Researcher: Which surface does this nanobody cover? The target is an archaeal DUF4325 domain-containing protein.

Target sequence: MITCQSETILSLRAQVSSNLALRYSADDLFDYINNLNESRIVLDFSGIESITRSFAHQYILNKSKSNKQIVECDVPINIKPMFELVERQHSNQRREAIIAI

Starting nanobody: QVQLQESGGGLVQPGGSLRLSCAASGRTFSDYDVSWFRQAPGKEREFVAVAAGFGGNTFYADSVQGRFTVSRDDAKNTVYLQMNSLKPEDTAVYYCAIDTFDDDEDGKLYWGQGTQVTVSA

In silico complex, binder last:
């Protein structure tokens, strides 16, 4: 678990919602993040109550395309499994694409 | 690869109720998030509600919270939108959409054809 100790902290609850439900919310989040001056962004997950697979999927995709170093901190134990599922899916798709080429 | 068909739209008076259905073919709903959107004339398509596949959670746009209920029947491969206390501003074409997670690079949703809901006196 990574705790939030950086001076450059963005509250995910304040920036999006306590309920991370929609793909377009993940798009809006990364539109904002990618226009920040900082190269390293700490996202504070405190207060996040729920997440959908759609949000998590788009979040991971957008993170993989971003030129920012994204660090997630204080991720609630109840949403971690969704990120693990989606990250595993993303890694498998990358591995299959590399093998095909 | 998935086809969606909405039904249950119609003309209803303010304060009335309608129940929309979204039936899928080609894939089962059980693992996917299924959403309802609506588009009023001259406006962009807007989110209404989502029935999450994982965890069973539901989420609603502020404008419909407390009036609309989304539910799913995975055995029938169908998602429902119960609309109560309808207002003229709820008038729109209602679409269901499914997120299959097959096209990660585009974040693509698969859309139904839509069903018209008209709320007028």
């Amino acid at each position: 678990m990574i705790t939030c100790q950086s001076e450059t902290i963005l509250s995910l609850r304040a920036q999006v919602s306590s309920n991370l439900a929609l793909r377009y919310s993940a798009d809006d989040l990364f539109d904002y993040i990618n226009n920040l001056n900082e190269s390293r962004i700490v996202l504070d997950f405190s207060g996040i109550e729920s997440i959908t697979r759609s949000f998590a999927h788009q979040y991971i995709l957008n993170k993989s395309k971003s030129n920012k170093q994204i660090v997630e901190c204080d991720v609630p134990i109840n949403i971690k499994p969704m990120f693990e599922l989606v990250e595993r899916q993303h890694s498998n798709q990358r591995r299959e694409a590399i093998i095909a080429i | 690869q998935v086809q969606l068909q909405e039904s249950g739209g119609g003309l209803v008076q303010p304060g009335g109720s309608l129940r929309l259905s979204c039936a899928a073919s080609g894939r089962t709903f059980s693992d996917y998030d299924v959403s309802w959107f609506r588009q009023a004339p001259g406006k962009e398509r807007e989110f209404v509600a989502v029935a999450a596949g994982f965890g069973g959670n539901t989420f609603y746009a502020d404008s419909v919270q407390g009036r609309f209920t989304v539910s799913r029947d995975d055995a029938k491969n169908t998602v429902y939108l119960q609309m109560n206390s309808l207002k003229p501003e709820d008038t729109a074409v209602y679409y269901c959409a499914i997120d299959t997670f097959d096209d990660d690079e585009d974040g693509k949703l698969y859309w139904g054809q839509g069903t018209q809901v008209t709320v007028s006196a």

Modeller: It covers helices and adjoining loops, including target N19 to Y24, S50 to H57, and M82. Numbering is sequential along each chain, not by an antibody scheme. All structures and outcomes here are predicted, not measured.

Researcher: The first trial is D31S+N57L. Binder D31 in CDR1 grazes target R53, and N57 in CDR2 grazes target S50. Does this strengthen or weaken the predicted complex?

Modeller: Neither, so the starting design remains the current lead. S31 still grazes target R53, and L57 brushes target S50 and I51. Both positions seem too peripheral to matter much.

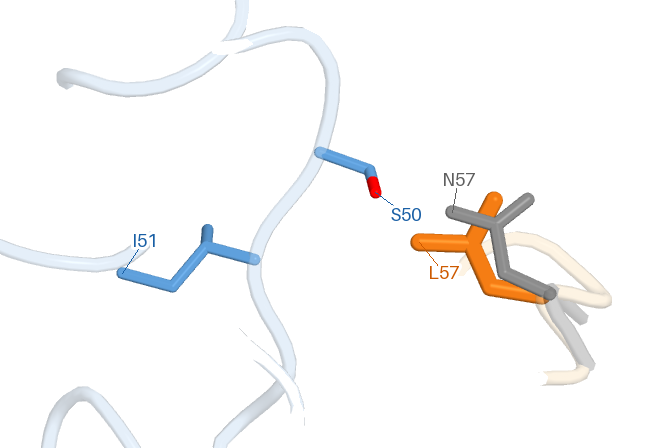
N57L beside target S50 and I51, with the old side chain gray, the new one orange and target residues blue. Here and below, any dashes link polar atoms that lie close in one sampled model; the text counts only contacts that most of the models share.

Researcher: Binder F59 in CDR2 rests against target N19, A21, S50 and T52, while L109 in CDR3 skims target R23. With F59W+L109Y, do we lose affinity?

Modeller: No, predicted affinity is about the same, and the lead stays. W59 covers the same patch. Y109 leans on target R23, but binder D99 stops doing so, perhaps an even trade.

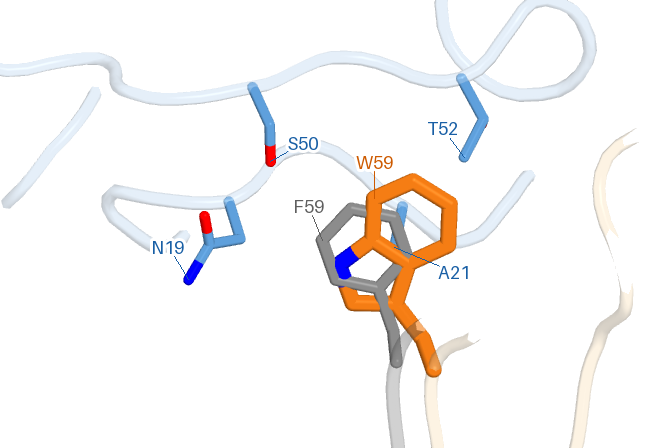
F59W with target N19, A21, S50 and T52.

Researcher: Evaluate F59K+F101P: better, worse or equivalent? Besides F59, it replaces CDR3's F101, which lies against target R53, S54 and H57 and hydrogen-bonds through its backbone to target Q89.

Modeller: A worse binder by prediction, with no reliable pose. Two interface rings go at once and proline restricts the backbone, so either mutation could be responsible.

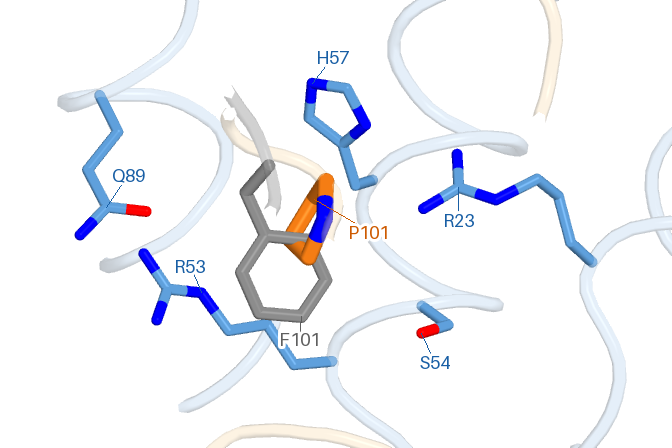
F101P with target R23, R53, S54, H57 and Q89.

Researcher: Binder F54 in CDR2 sits against target M82, and D102 in CDR3 has no steady partner. Does F54Y+D102I hold the target more firmly?

Modeller: Yes, more firmly in the model, and it becomes the current lead. Y54 keeps target M82, and I102 just reaches target R23. Binder K108 now lies along target R23, forms a salt bridge with D27 and hydrogen-bonds to Q58. CDR3 may settle better, though neither mutation can be credited alone.

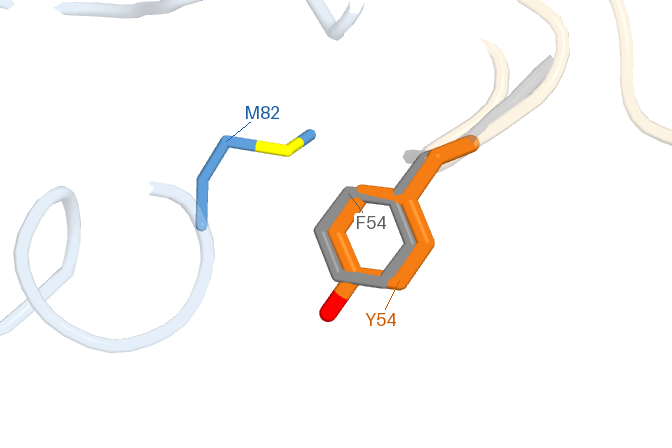
F54Y beside target M82.

Researcher: Is D103E+K108E bad news for binding? In CDR3, K108 has those contacts, while D103 forms a salt bridge with target R23 and a hydrogen bond to target H57.

Modeller: Yes, predicted binding falls and the pose shifts. E103 moves against target Q89, and E108 only skims target R23. Binder D104 finds target H90, and binder D106 finds target Q58 and K65, but these apparently cannot replace the lost salt bridges.

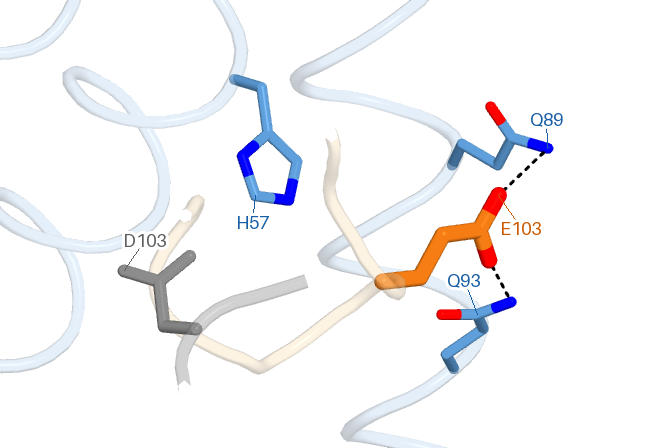
D103E with target H57, Q89 and Q93, the old binder laid onto the new pose.

Researcher: Binder E105 in CDR3 has no steady target contact. Does E105P strengthen or weaken the complex?

Modeller: It weakens the predicted complex greatly, leaving no dependable pose. Lost contacts cannot explain that; proline may prevent a shape the loop needs.

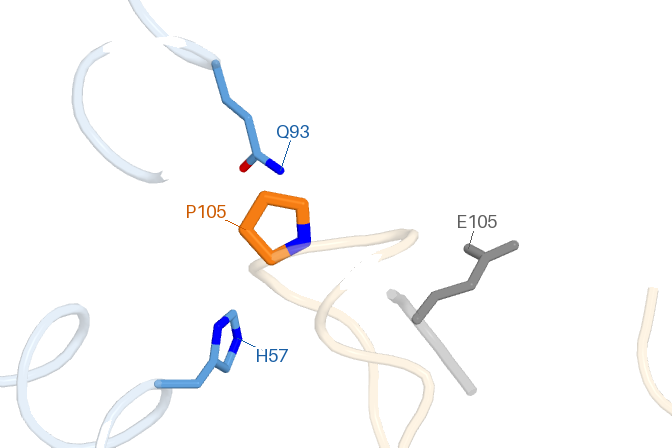
E105P with target H57 and Q93, the variant laid onto the earlier design's pose.

Researcher: In CDR2, V50 has no steady partner, while F59 covers target N19, A21, S50 and T52. Does V50M+F59V cost affinity?

Modeller: No, predicted affinity rises, making this the current lead. M50 reaches target T52, V59 keeps only target A21, and binder K108 stops leaning on target Q58. The longer methionine may compensate for the missing ring, but neither mutation is isolated.

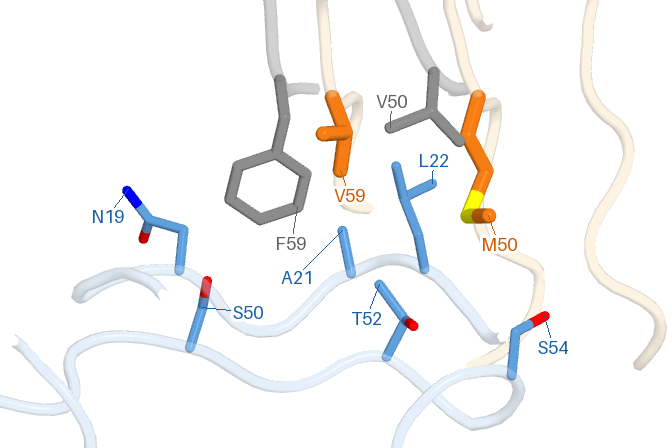
V50M+F59V with target N19, A21, L22, S50, T52 and S54.

Researcher: How does D31L+D33L compare with the current lead? In CDR1, D31 now has no steady contact, and D33 hydrogen-bonds to the side chain and backbone of target S54.

Modeller: It is a far worse predicted binder, without a reliable pose. Leucine cannot make D33's hydrogen bonds, a likely cause, although L31 may contribute.

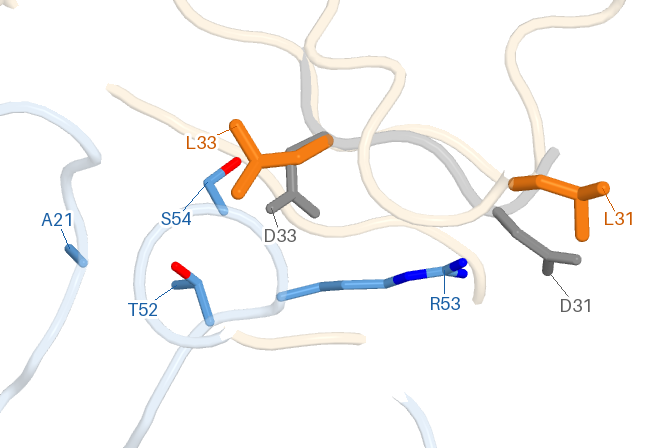
D31L+D33L with target A21, T52, R53 and S54, the variant laid onto the earlier design's pose.

Researcher: In the current lead, binder D103 hydrogen-bonds to target H57 and rests on target L61. Does D103F bind more firmly?

Modeller: No, less firmly by prediction. The pose shifts, with F103 against target H57, I60, L61, V86, Q89, H90 and Q93, and its backbone hydrogen-bonded to Q93. That broad contact apparently cannot substitute for a small, charged hydrogen-bond acceptor.

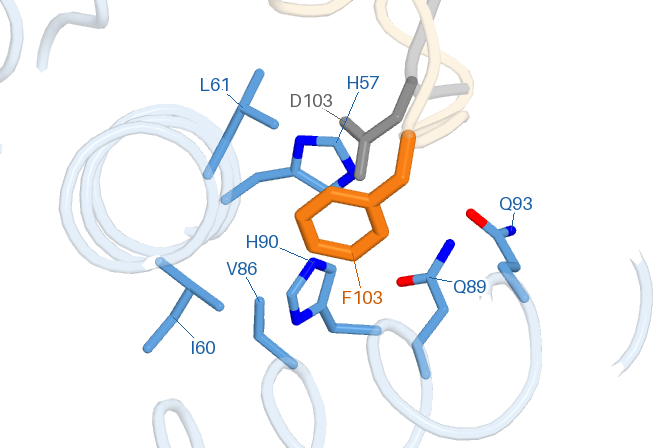
D103F with target H57, I60, L61, V86, Q89, H90 and Q93.

Researcher: Is V34A+D103F bad news? It replaces the same aspartate, plus CDR1's V34, which has no steady target contact.

Modeller: Yes, very bad for predicted binding. The pose shifts, F103 makes the same contacts as before, and binder F101 gains a backbone hydrogen bond to target H57. A34 has no partner, yet the drop exceeds that of D103F alone, so valine may support the nanobody's own fold.

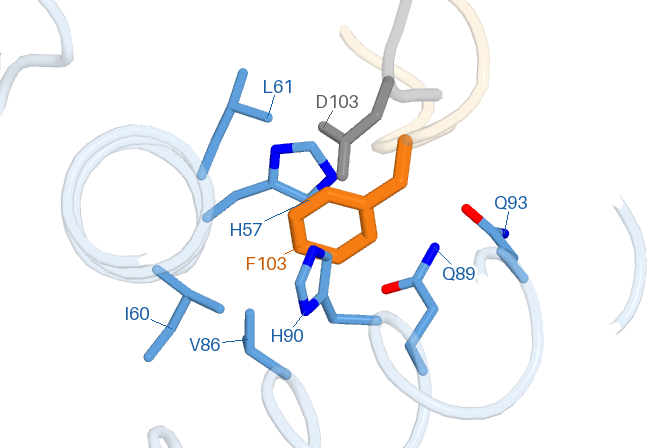
D103F with target H57, I60, L61, V86, Q89, H90 and Q93.

Researcher: Does D33Q+D103R strengthen or weaken the complex? These binder aspartates hydrogen-bond to target S54 and H57, respectively.

Modeller: It weakens it sharply in the model, and no trustworthy pose emerges. Both replacements are longer and remove a negative charge, and arginine may repel target R23. Their effects cannot be separated.

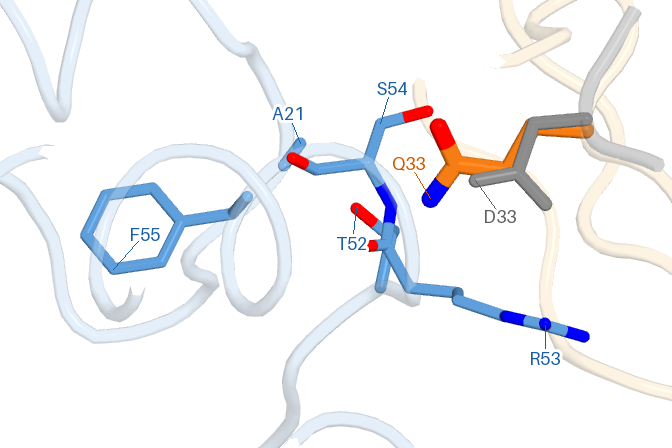
D33Q with target A21, T52, R53, S54 and F55, the variant laid onto the earlier design's pose.

Researcher: With D103Y alone, replacing the aspartate beside target H57 and L61, do we lose affinity?

Modeller: Yes, predicted affinity falls steeply. Y103 contacts target H57, L61, Q89, H90 and Q93, and hydrogen-bonds to the backbone of V86 and, through its own backbone, to Q93. Aspartate's bond to H57 is gone, but the contacts don't explain why tyrosine fares worse than phenylalanine.

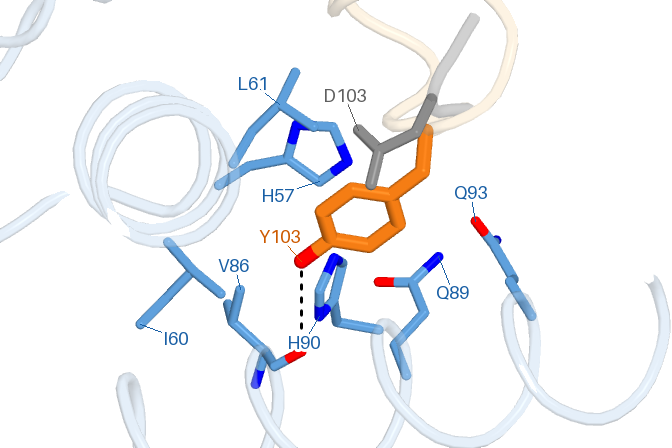
D103Y with target H57, I60, L61, V86, Q89, H90 and Q93.

Researcher: Evaluate A52G+D103G. Binder A52 in CDR2 lightly touches target T52, and D103 meets target H57 and L61.

Modeller: A much worse predicted binder, with no convincing pose. Glycine removes the carboxylate and may loosen both loops, though the blame cannot be divided.

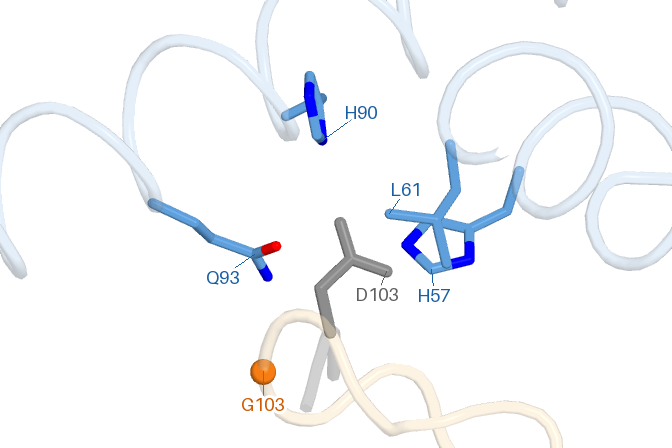
D103G with target H57, L61, H90 and Q93.

Researcher: Binder I102 has no steady contact in the current lead. Does I102Y hold the target more firmly?

Modeller: No, the modelled hold is weaker. Y102 only brushes target H57 and Q93, and the pose shifts. Binder F101 gains a backbone hydrogen bond to target H57, binder D103 meets target Q93, and binder D106 pairs with target K65. The ring may push CDR3 into a less favorable arrangement.

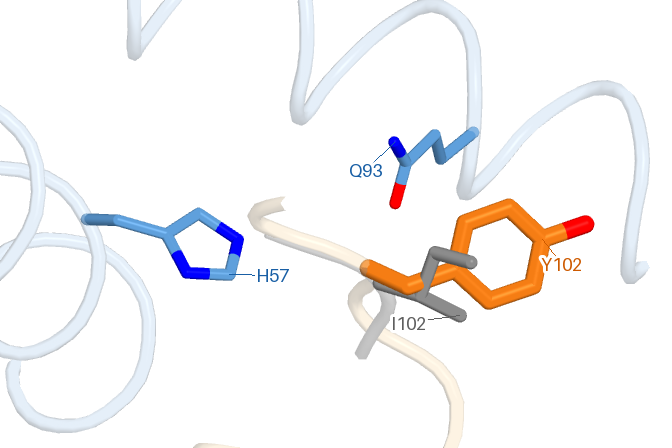
I102Y with target H57 and Q93.

Researcher: Binder F101 lies against target R53, S54 and H57. Is F101M bad news?

Modeller: Yes, predicted binding drops greatly. M101 keeps target R53 and H57 but loses S54, and the pose shifts, bringing binder Y54 against target L85. A flat, rigid ring probably fills this site better than a flexible chain.

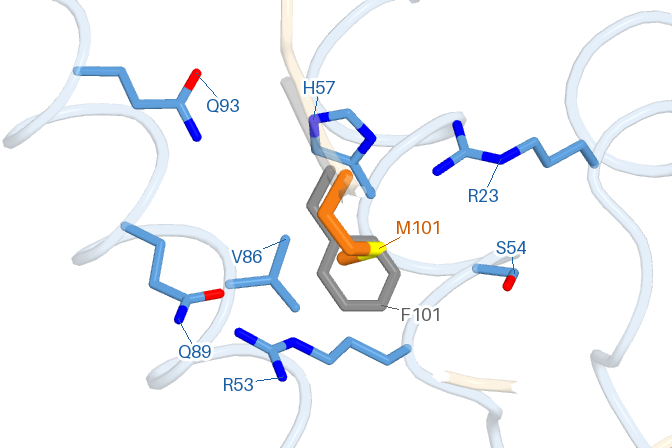
F101M with target R23, R53, S54, H57, V86, Q89 and Q93.

Researcher: Binder Y54 rests on target M82, and D103 on target H57 and L61. Does Y54I+D103F strengthen or weaken the complex?

Modeller: It weakens the predicted complex. I54 retains target M82, while F103 spreads over much the same surface as before. The pose shifts: binder F101 gains its backbone bond to target H57, and binder D99 loses its bond to target S54. D103F alone also loses, so I54 need not be the cause.

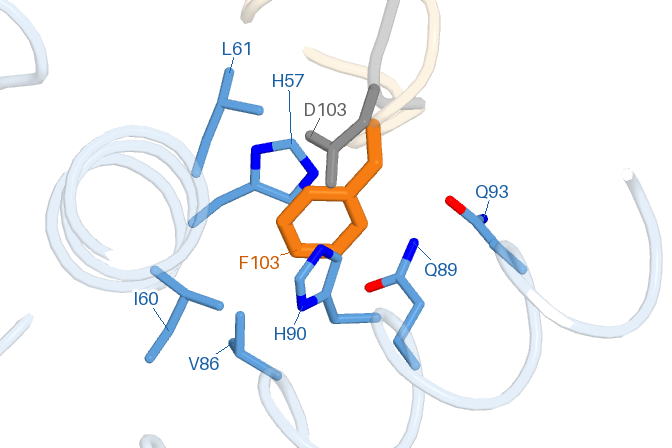
D103F with target H57, I60, L61, V86, Q89, H90 and Q93.

Researcher: Binder D99 in CDR3 lies against target R23, forms a salt bridge with it and hydrogen-bonds to target S54; D103 bonds to target H57. Does D99P+D103S cost affinity?

Modeller: Yes, a great deal by prediction, and the pose is uncertain. Losing both carboxylates near target R23 is a plausible reason, and proline may also distort the loop.

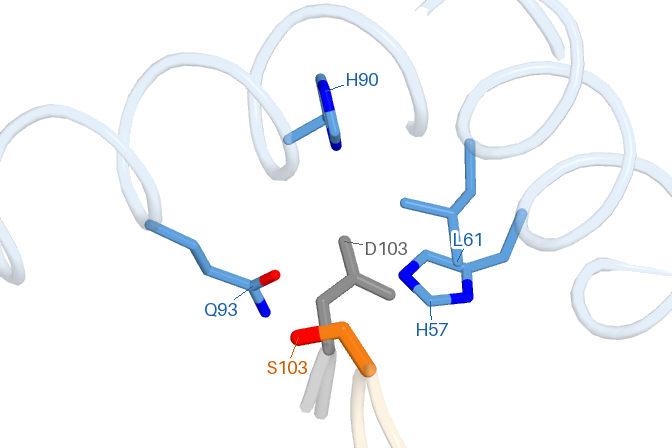
D103S with target H57, L61, H90 and Q93.

Researcher: Binder V59 touches only target A21. Is V59Y better, worse or equivalent?

Modeller: A better predicted binder, and it becomes the current lead. The pose shifts, and Y59 covers target N19, A21 and T52 and hydrogen-bonds to target S50. Tyrosine likely suits this partly polar patch by combining a broad ring with a hydroxyl.

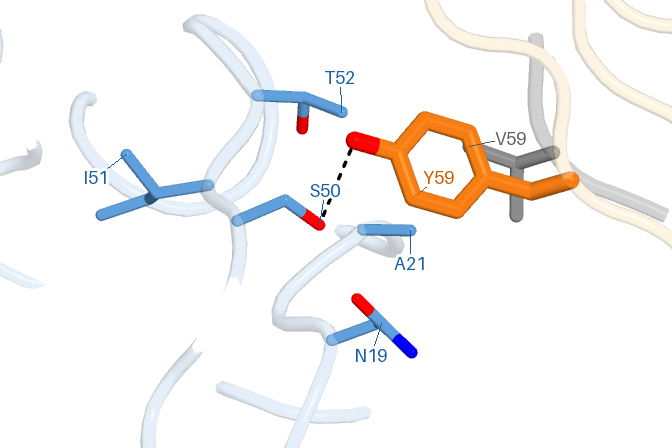
V59Y with target N19, A21, S50, I51 and T52.

Researcher: Which design is best overall?

Modeller: That one, carrying V50M+F54Y+F59Y+D102I. It is predicted to bind far better than the start, with a confidently modelled interface.

Final nanobody: QVQLQESGGGLVQPGGSLRLSCAASGRTFSDYDVSWFRQAPGKEREFVAMAAGYGGNTYYADSVQGRFTVSRDDAKNTVYLQMNSLKPEDTAVYYCAIDTFIDDEDGKLYWGQGTQVTVSA

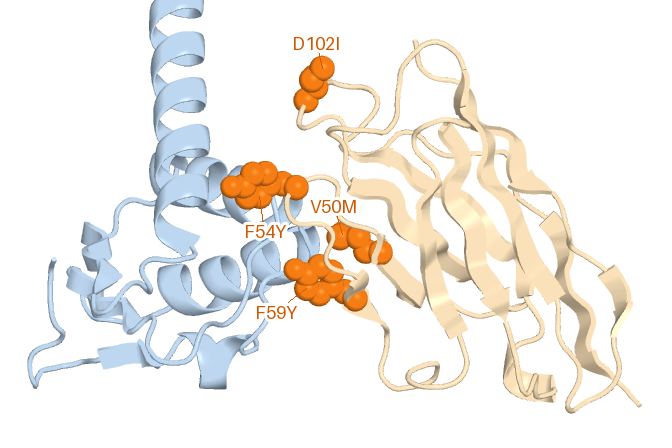
The whole final complex, with the target pale blue, the binder pale orange and side chains that differ from the start as orange spheres.

Researcher: What does this target want from a binder?

Modeller: The predictions favor short acidic side chains at the polar center: binder D33 for target S54, D99 for target R23 and S54, and D103 for target R23 and H57. They favor a ring at binder 101, against target R53, S54 and H57. Binder K108 reaches target D27 and Q58, despite the like charge of nearby R23.

Around these, binder F47 in the framework meets target L22, M50 meets target T52, and Y54 meets target M82. Tyrosine is preferred to valine at binder 59, beside target N19, A21, S50 and T52.

The predictions discourage replacing those aspartates, although only D103 is changed alone. They also disfavor rings at binder 102 or 103, proline in CDR3 and shrinking V34. Extra contacts can accompany weaker predicted binding when they displace well-matched polar ones.